Biochemist: The target is UPF0102 protein LBMAG16_07290, from Actinomycetota: MARARWAEDLVAKFYEQSGYEIVARNWHCREGELDIVATFSSDAALTIVVIEVKARATTNFGSPFEAVTLAKQKKLRIATRKFLVVNPEVHGEIRFDVVAVLGTQLEVLENAF

The starting antibody Fv, numbered sequentially along its heavy chain (HC) and light chain (LC), is: VH: QVQLVQSGAEVKKPGASVKVSCKASGYDFLLGFIHWVRQAPGQGLEWIGKINPFNGNTHFNQKFEDRATLTVDRSTSTVYMELSSLRSEDTAVYYCAKKEDLGLAYWGQGTTVTVSS VL: DIQMTQSPSSLSASVGDRVTITCRTSGNGNGNIAWYQQKPGKAPKLLIYNADSLGDAVPSRFSGSGSGTDYTLTISSLQPEDFATYYCQHSNFSTWTFGGGTKVEIK

This is the structural model for those sequences.
Amino acid sequence: MARARWAEDLVAKFYEQSGYEIVARNWHCREGELDIVATFSSDAALTIVVIEVKARATTNFGSPFEAVTLAKQKKLRIATRKFLVVNPEVHGEIRFDVVAVLGTQLEVLENAF
Amino acid sequence: QVQLVQSGAEVKKPGASVKVSCKASGYDFLLGFIHWVRQAPGQGLEWIGKINPFNGNTHFNQKFEDRATLTVDRSTSTVYMELSSLRSEDTAVYYCAKKEDLGLAYWGQGTTVTVSS
Amino acid sequence: DIQMTQSPSSLSASVGDRVTITCRTSGNGNGNIAWYQQKPGKAPKLLIYNADSLGDAVPSRFSGSGSGTDYTLTISSLQPEDFATYYCQHSNFSTWTFGGGTKVEIK
Repeated sequence: MARARWAEDLVAKFYEQSGYEIVARNWHCREGELDIVATFSSDAALTIVVIEVKARATTNFGSPFEAVTLAKQKKLRIATRKFLVVNPEVHGEIRFDVVAVLGTQLEVLENAF
Repeated sequence: QVQLVQSGAEVKKPGASVKVSCKASGYDFLLGFIHWVRQAPGQGLEWIGKINPFNGNTHFNQKFEDRATLTVDRSTSTVYMELSSLRSEDTAVYYCAKKEDLGLAYWGQGTTVTVSS
Repeated sequence: DIQMTQSPSSLSASVGDRVTITCRTSGNGNGNIAWYQQKPGKAPKLLIYNADSLGDAVPSRFSGSGSGTDYTLTISSLQPEDFATYYCQHSNFSTWTFGGGTKVEIK
């Protein structure tokens, strides 16, 4: 099945325009996949943001929270840990964001879990 | 539209330094890393380093860490690349480029630096 | 450090031919591969990023593919303006590395 690549492209652009650097996309390991990994540098601190992108056809569903199950959250945390092992210069506070995309509209939930 | 305009050609003697400018326009200068890439005559592309214009943070190819300096002037939306202790093998065209997503999407026109005695 | 092995170093082809250029990484590239076209006397132009994403205003005859350690750039029907040198490039957070280049000559 084709990915929602258009939605991921839109989100990546939004985060860059918000001051983040995109450092990985569609990063894959056995346990799962990270849609977008971005960083934000402030002073001596790095924030690592793992972004889960949800493409929607309609507004019939609730908030982005309801689309990410506890099982998926666990897989994302494991994949993030593996990402950091292979990118040892990437270290800092980790944040998980969920972004819902409907057409060109974005709904961003920072620190969703 | 994003545009990167570089300073003109330089001729230097071995042991000197060179400072190349890259003036950005058409976007918020503080958003997005600027990279430097060089190309010696008849050779391929060689990455030098990158700078975050927001905070001045840099990363370098290990080959250049001891000789290269990247700086920003936010008031003029300009990045500078300085290379010291020049050698003849530093003769190259030096490019600045703006990162978007996971690629260098916009490039300056290049600055030829010639190092000769 | 990821090393890049690009092949062939040069090739000659006719207008209309399908051309494939390969790039092998010394370790898992994890899809962080870009491809650039450079014409003589000009700055490089981004063709492909993230292994298979087409850059802005890039003709659809260009495509990228691959995963792991093996990546390809394909030109489906070579045009006279495609005479150029092509570079692959890998990046991680702190380090960007270019391949050695492939010179494409039109017969």

Structural biologist: All structures and outcomes here are computed, not measured.

Biochemist: The first trial is HC D101H, in CDR-H3. The aspartate salt-bridges target R25, sits near the like-charged D9 and hydrogen-bonds to E16 through its backbone. Would I regret ordering it?

Structural biologist: Probably; predicted binding gets far worse. No reliable bound structure emerges, but losing the charge that pairs with R25 is a plausible cause.

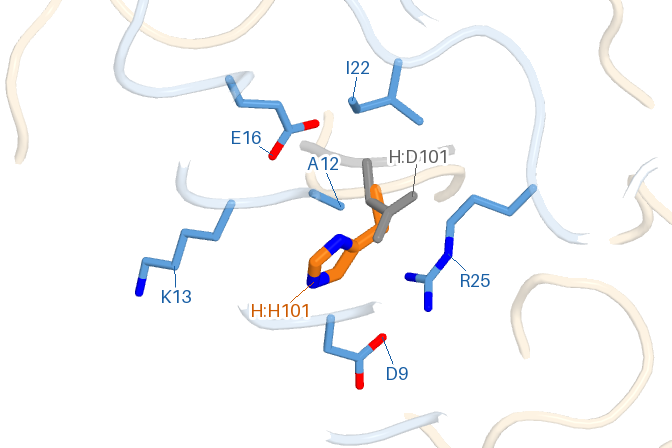
HC D101H, old side chain gray and new orange, with target D9, E16 and R25 in blue. These views use one predicted model apiece and draw its polar contacts as dashes; the text follows the consensus of the predictions, so the two can differ.

Biochemist: LC N32, in CDR-L1, grazes target V23, A24 and R25. Does N32R hurt or help?

Structural biologist: It hurts predicted binding. Arginine only brushes target V23, F83 and N87. LC F93 gains packing on N87, but LC N30 loses its hold on W27 and H28, so the long side chain may disturb its own loop.

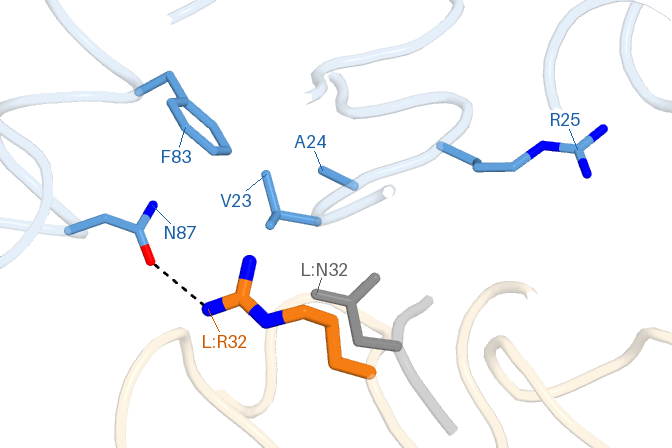
LC N32R with target V23, R25, F83 and N87.

Biochemist: HC F33, in CDR-H1, rests against target E21. Does F33L leave binding intact?

Structural biologist: Yes, essentially untouched in the model. Leucine also packs on E21, so the ring seems dispensable. The starting design remains the incumbent.

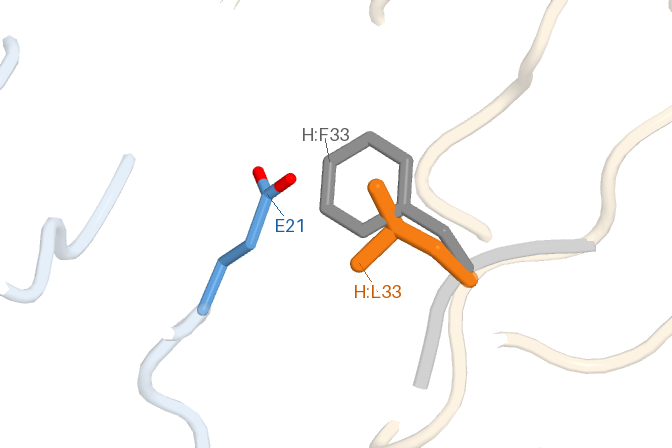
HC F33L with target E21.

Biochemist: HC F54, in CDR-H2, just reaches target S41. Is F54R an order I'd regret?

Structural biologist: No, it improves predicted binding and joins the incumbent. Arginine merely skims target G19 and S41, so the contacts don't explain the gain.

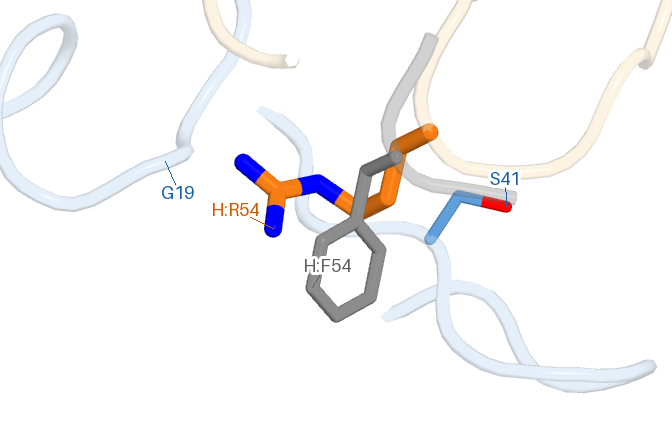
HC F54R with target G19 and S41.

Biochemist: LC D52, in CDR-L2, salt-bridges target R5. Say whether D52E hurts or helps.

Structural biologist: Neither, by prediction. Glutamate keeps the bridge and packs on R5, while HC N57 gains a hydrogen bond to target S41. Either acid apparently reaches its partner. The incumbent keeps aspartate.

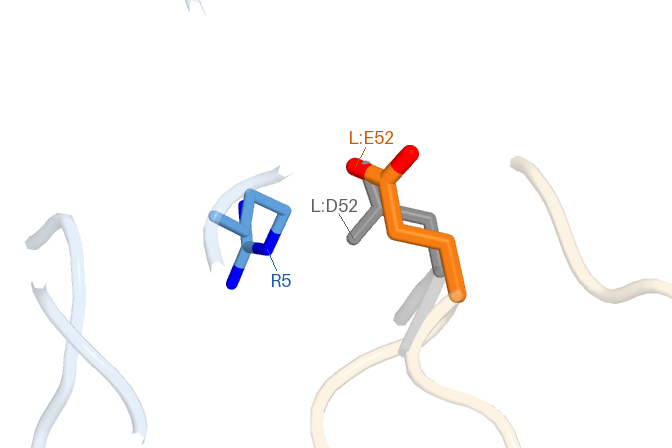
LC D52E with target R5.

Biochemist: Back to HC D101, with its bridge to target R25 and backbone bond to E16. Does binding survive D101Q intact?

Structural biologist: No, predicted binding is impaired. The backbone bond persists, but the bridge goes. Both replacements lack the negative charge, suggesting that pairing with R25 outweighs any repulsion from target D9.

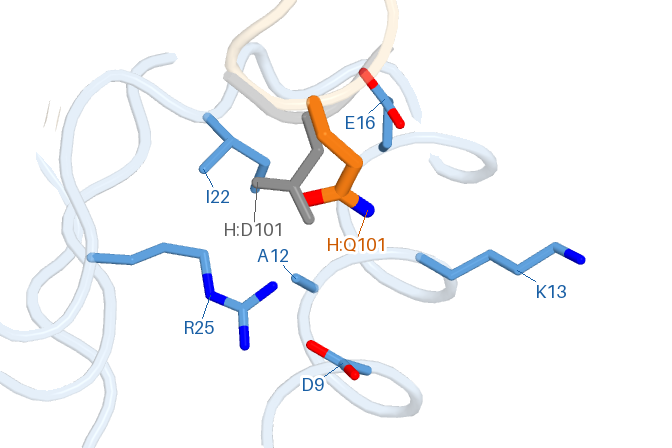
HC D101Q with target D9, E16 and R25.

Biochemist: LC F93, in CDR-L3, lies against target V23, E89 and V90. Would I regret F93D?

Structural biologist: Probably; modelled binding gets worse. Aspartate packs on target N87 and V90 and hydrogen-bonds to V90's backbone, but leaves V23 and approaches the negative E89. Lost hydrophobic contact and repulsion likely outweigh the new bond.

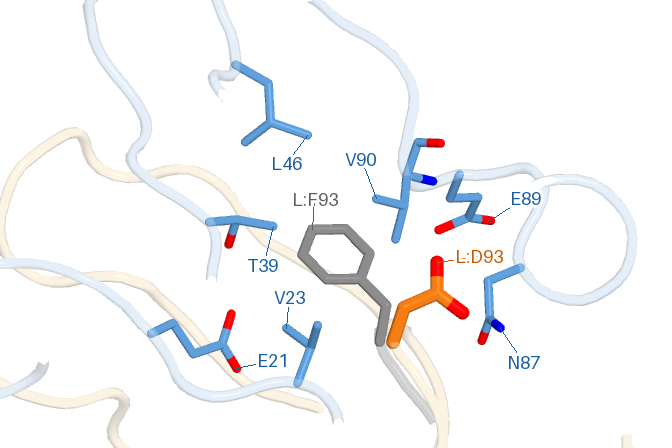
LC F93D with target V23, N87, E89 and V90.

Biochemist: HC L102, in CDR-H3, packs along target I22, V23, A24 and R25. Does L102E hurt or help?

Structural biologist: It hurts predicted binding badly, leaving no trustworthy complex to inspect. Presumably a charge is costly against this largely nonpolar stretch of strand, even with R25 nearby.

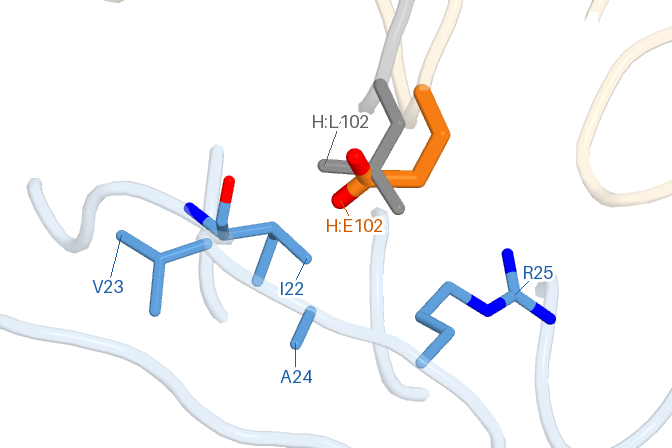
HC L102E with target I22, V23, A24 and R25.

Biochemist: LC D52T replaces the aspartate bridging to target R5. Is binding left intact?

Structural biologist: Yes, computed binding is essentially the same. Threonine hydrogen-bonds to R5, so a neutral polar partner seems sufficient. The change isn't kept.

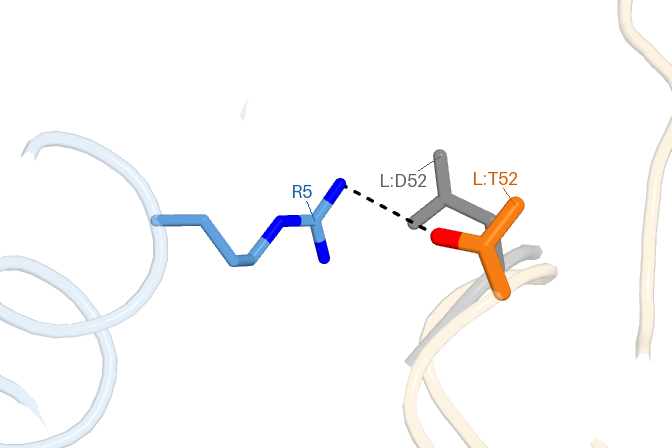
LC D52T with target R5.

Biochemist: HC N55, in CDR-H2, hydrogen-bonds to target S41. Would I regret ordering N55S?

Structural biologist: Not really; predicted binding is unchanged. The shorter serine hardly reaches S41, while LC F93 gains packing on target T39. The bond may be worth little, or its loss may be offset. Asparagine stays.

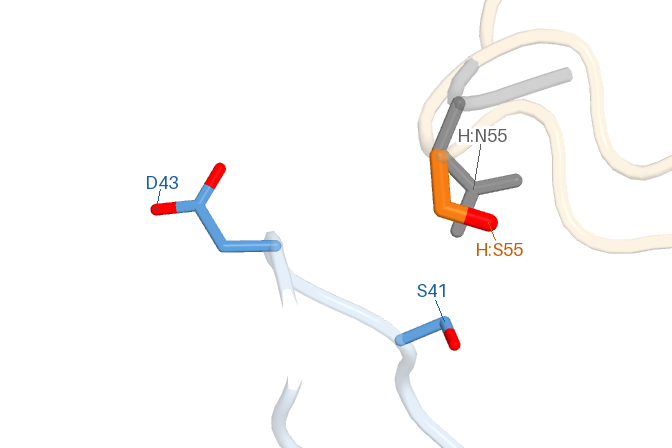
HC N55S with target S41 and D43.

Biochemist: LC Y49, in the framework, brushes target D9 and R25. Tell me whether Y49F hurts or helps.

Structural biologist: Neither, in the model. Phenylalanine grazes only R25, so the hydroxyl appears to contribute little. The incumbent stands.

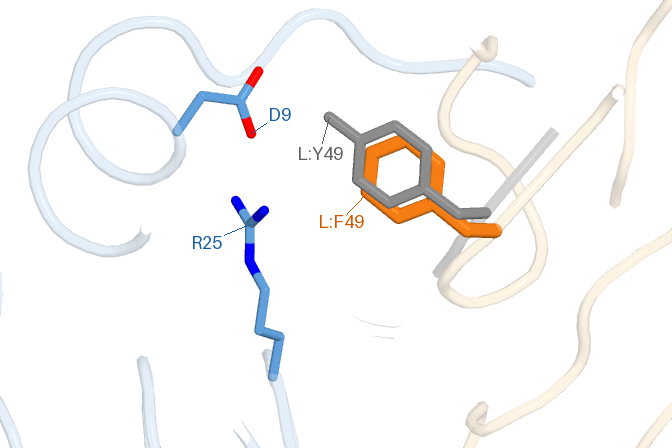
LC Y49F with target D9 and R25.

Biochemist: HC L102I swaps the leucine lying along target I22 through R25 for its isomer. Does that leave binding intact?

Structural biologist: No, it impairs predicted binding. Isoleucine packs only against I22. Branching closer to the backbone probably stops it covering the strand, so shape seems to matter alongside hydrophobicity.

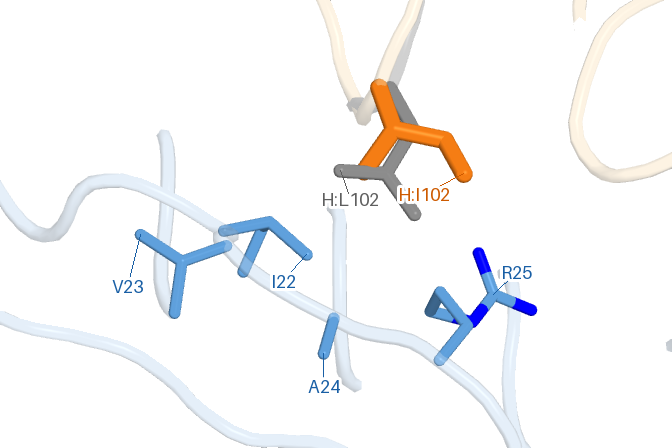
HC L102I with target I22, V23, A24 and R25.

Biochemist: HC E100, in CDR-H3, makes only glancing contact with target E16. Is E100G something I'd regret?

Structural biologist: Probably; predicted binding gets far worse. Glycine grazes E16 too, so the contacts offer no explanation. It might loosen the loop that positions HC K99, D101 and L102.

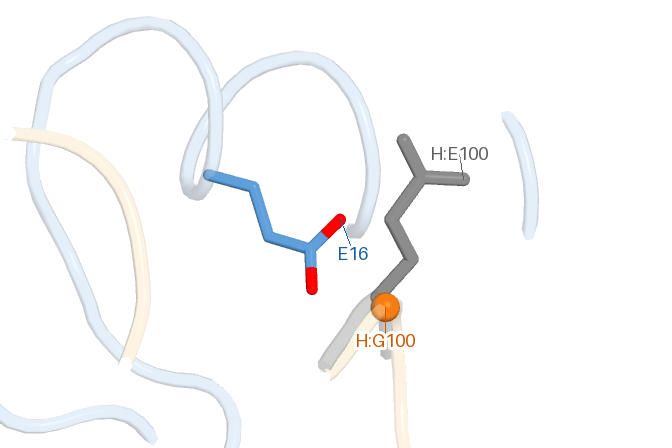
HC E100G with target E16.

Biochemist: LC N92, in CDR-L3, lightly touches target N87. Does N92T hurt or help?

Structural biologist: Neither, computationally. Threonine's contact with N87 is just as faint, so little seems to depend on it. The incumbent keeps asparagine.

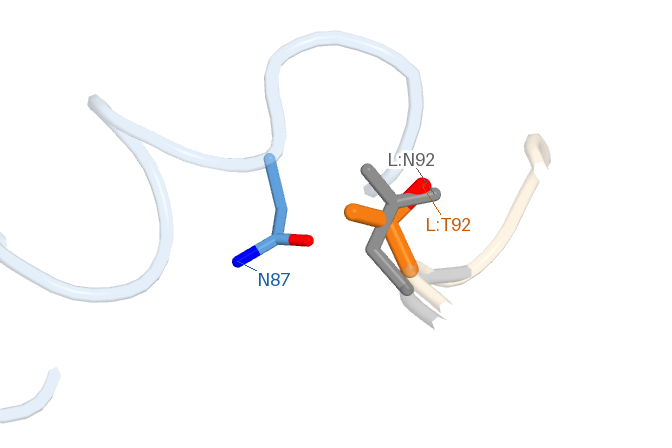
LC N92T with target N87.

Biochemist: LC N30, in CDR-L1, packs against target W27 and hydrogen-bonds to both W27 and the H28 backbone. Does N30Y leave binding intact?

Structural biologist: Yes, and it improves predicted binding, so it joins HC F54R in the incumbent. Tyrosine gives up those bonds but packs against target W27 and V86, where a broad ring probably covers more nonpolar surface. HC R54 also gains a hydrogen bond to the target S41 backbone, and LC F93 gains packing on L46.

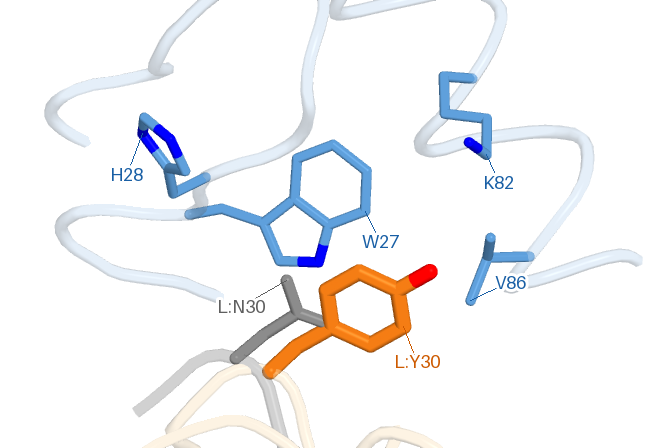
LC N30Y with target W27, H28 and V86.

Biochemist: LC F93 now sits against target V23, T39, L46 and V90. Would I regret F93Y?

Structural biologist: Not really; expected binding is unchanged. Tyrosine retains V23 and V90, trading T39 and L46 for E89. Unlike aspartate, it preserves an uncharged ring, which probably suffices. Phenylalanine stays.

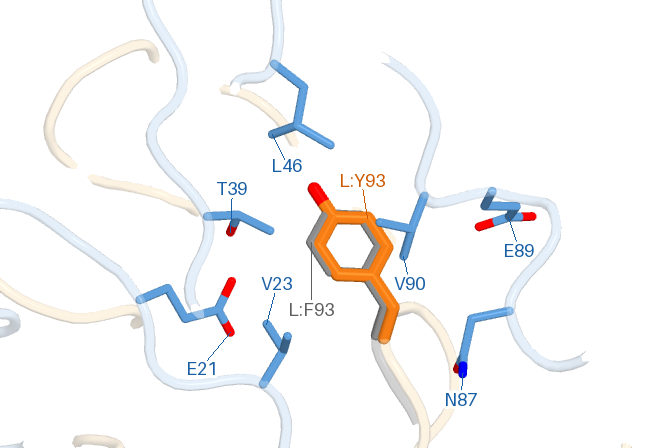
LC F93Y with target V23, T39, L46, E89 and V90.

Biochemist: HC L102 still spans target I22 through R25. Say whether L102I hurts or helps on this incumbent.

Structural biologist: It hurts predicted binding again. Isoleucine reaches I22 and R25, and LC N50 gains packing on R25, but isoleucine still doesn't pack on V23 or A24. That again points to shape.

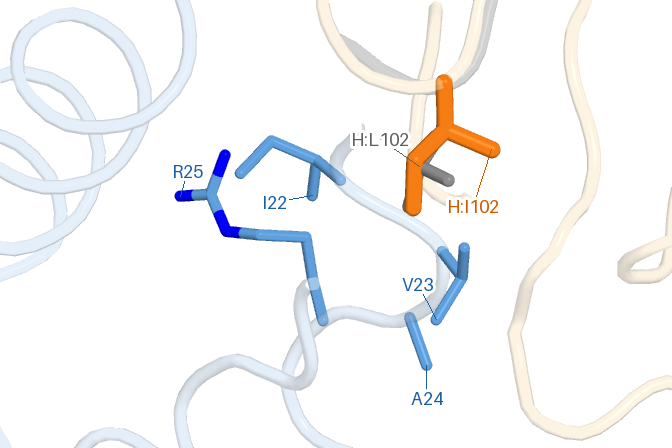
HC L102I on the updated incumbent, with target I22, V23, A24 and R25.

Biochemist: Which design is best overall?

Structural biologist: The one carrying HC F54R and LC N30Y. Its modelled interface is confident, and it is predicted to bind far better than the start: VH: QVQLVQSGAEVKKPGASVKVSCKASGYDFLLGFIHWVRQAPGQGLEWIGKINPRNGNTHFNQKFEDRATLTVDRSTSTVYMELSSLRSEDTAVYYCAKKEDLGLAYWGQGTTVTVSS VL: DIQMTQSPSSLSASVGDRVTITCRTSGNGYGNIAWYQQKPGKAPKLLIYNADSLGDAVPSRFSGSGSGTDYTLTISSLQPEDFATYYCQHSNFSTWTFGGGTKVEIK

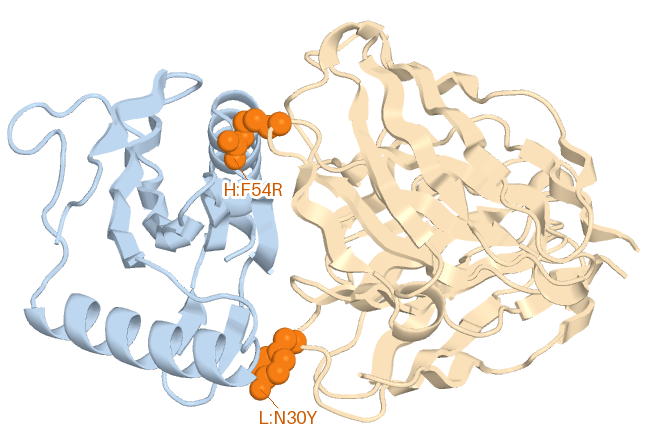
The final complex, target pale blue and binder pale orange, with HC F54R and LC N30Y as orange spheres.

Biochemist: So what does this target want from a binder?

Structural biologist: The predictions favor a CDR-H3 fitted to the target strand from E21 to R25: leucine at HC 102 for packing, aspartate at HC 101 to pair with R25, and glutamate retained at HC 100. HC K50 and K99 salt-bridge target E21, though no trial tests them.

Around that core, they favor tyrosine at LC 30 against target W27 and V86, an aromatic ring at LC 93 against V23 and V90, and arginine at HC 54, which ends up packing on F40 and bonding to the S41 backbone. LC 52 can meet target R5 with either acid or threonine, and HC 33, HC 55, LC 49 and LC 92 tolerate the modest changes tried.

They argue against removing the charge at HC 101, putting glutamate or isoleucine at HC 102, glycine at HC 100, arginine at LC 32, or aspartate at LC 93 beside target E89.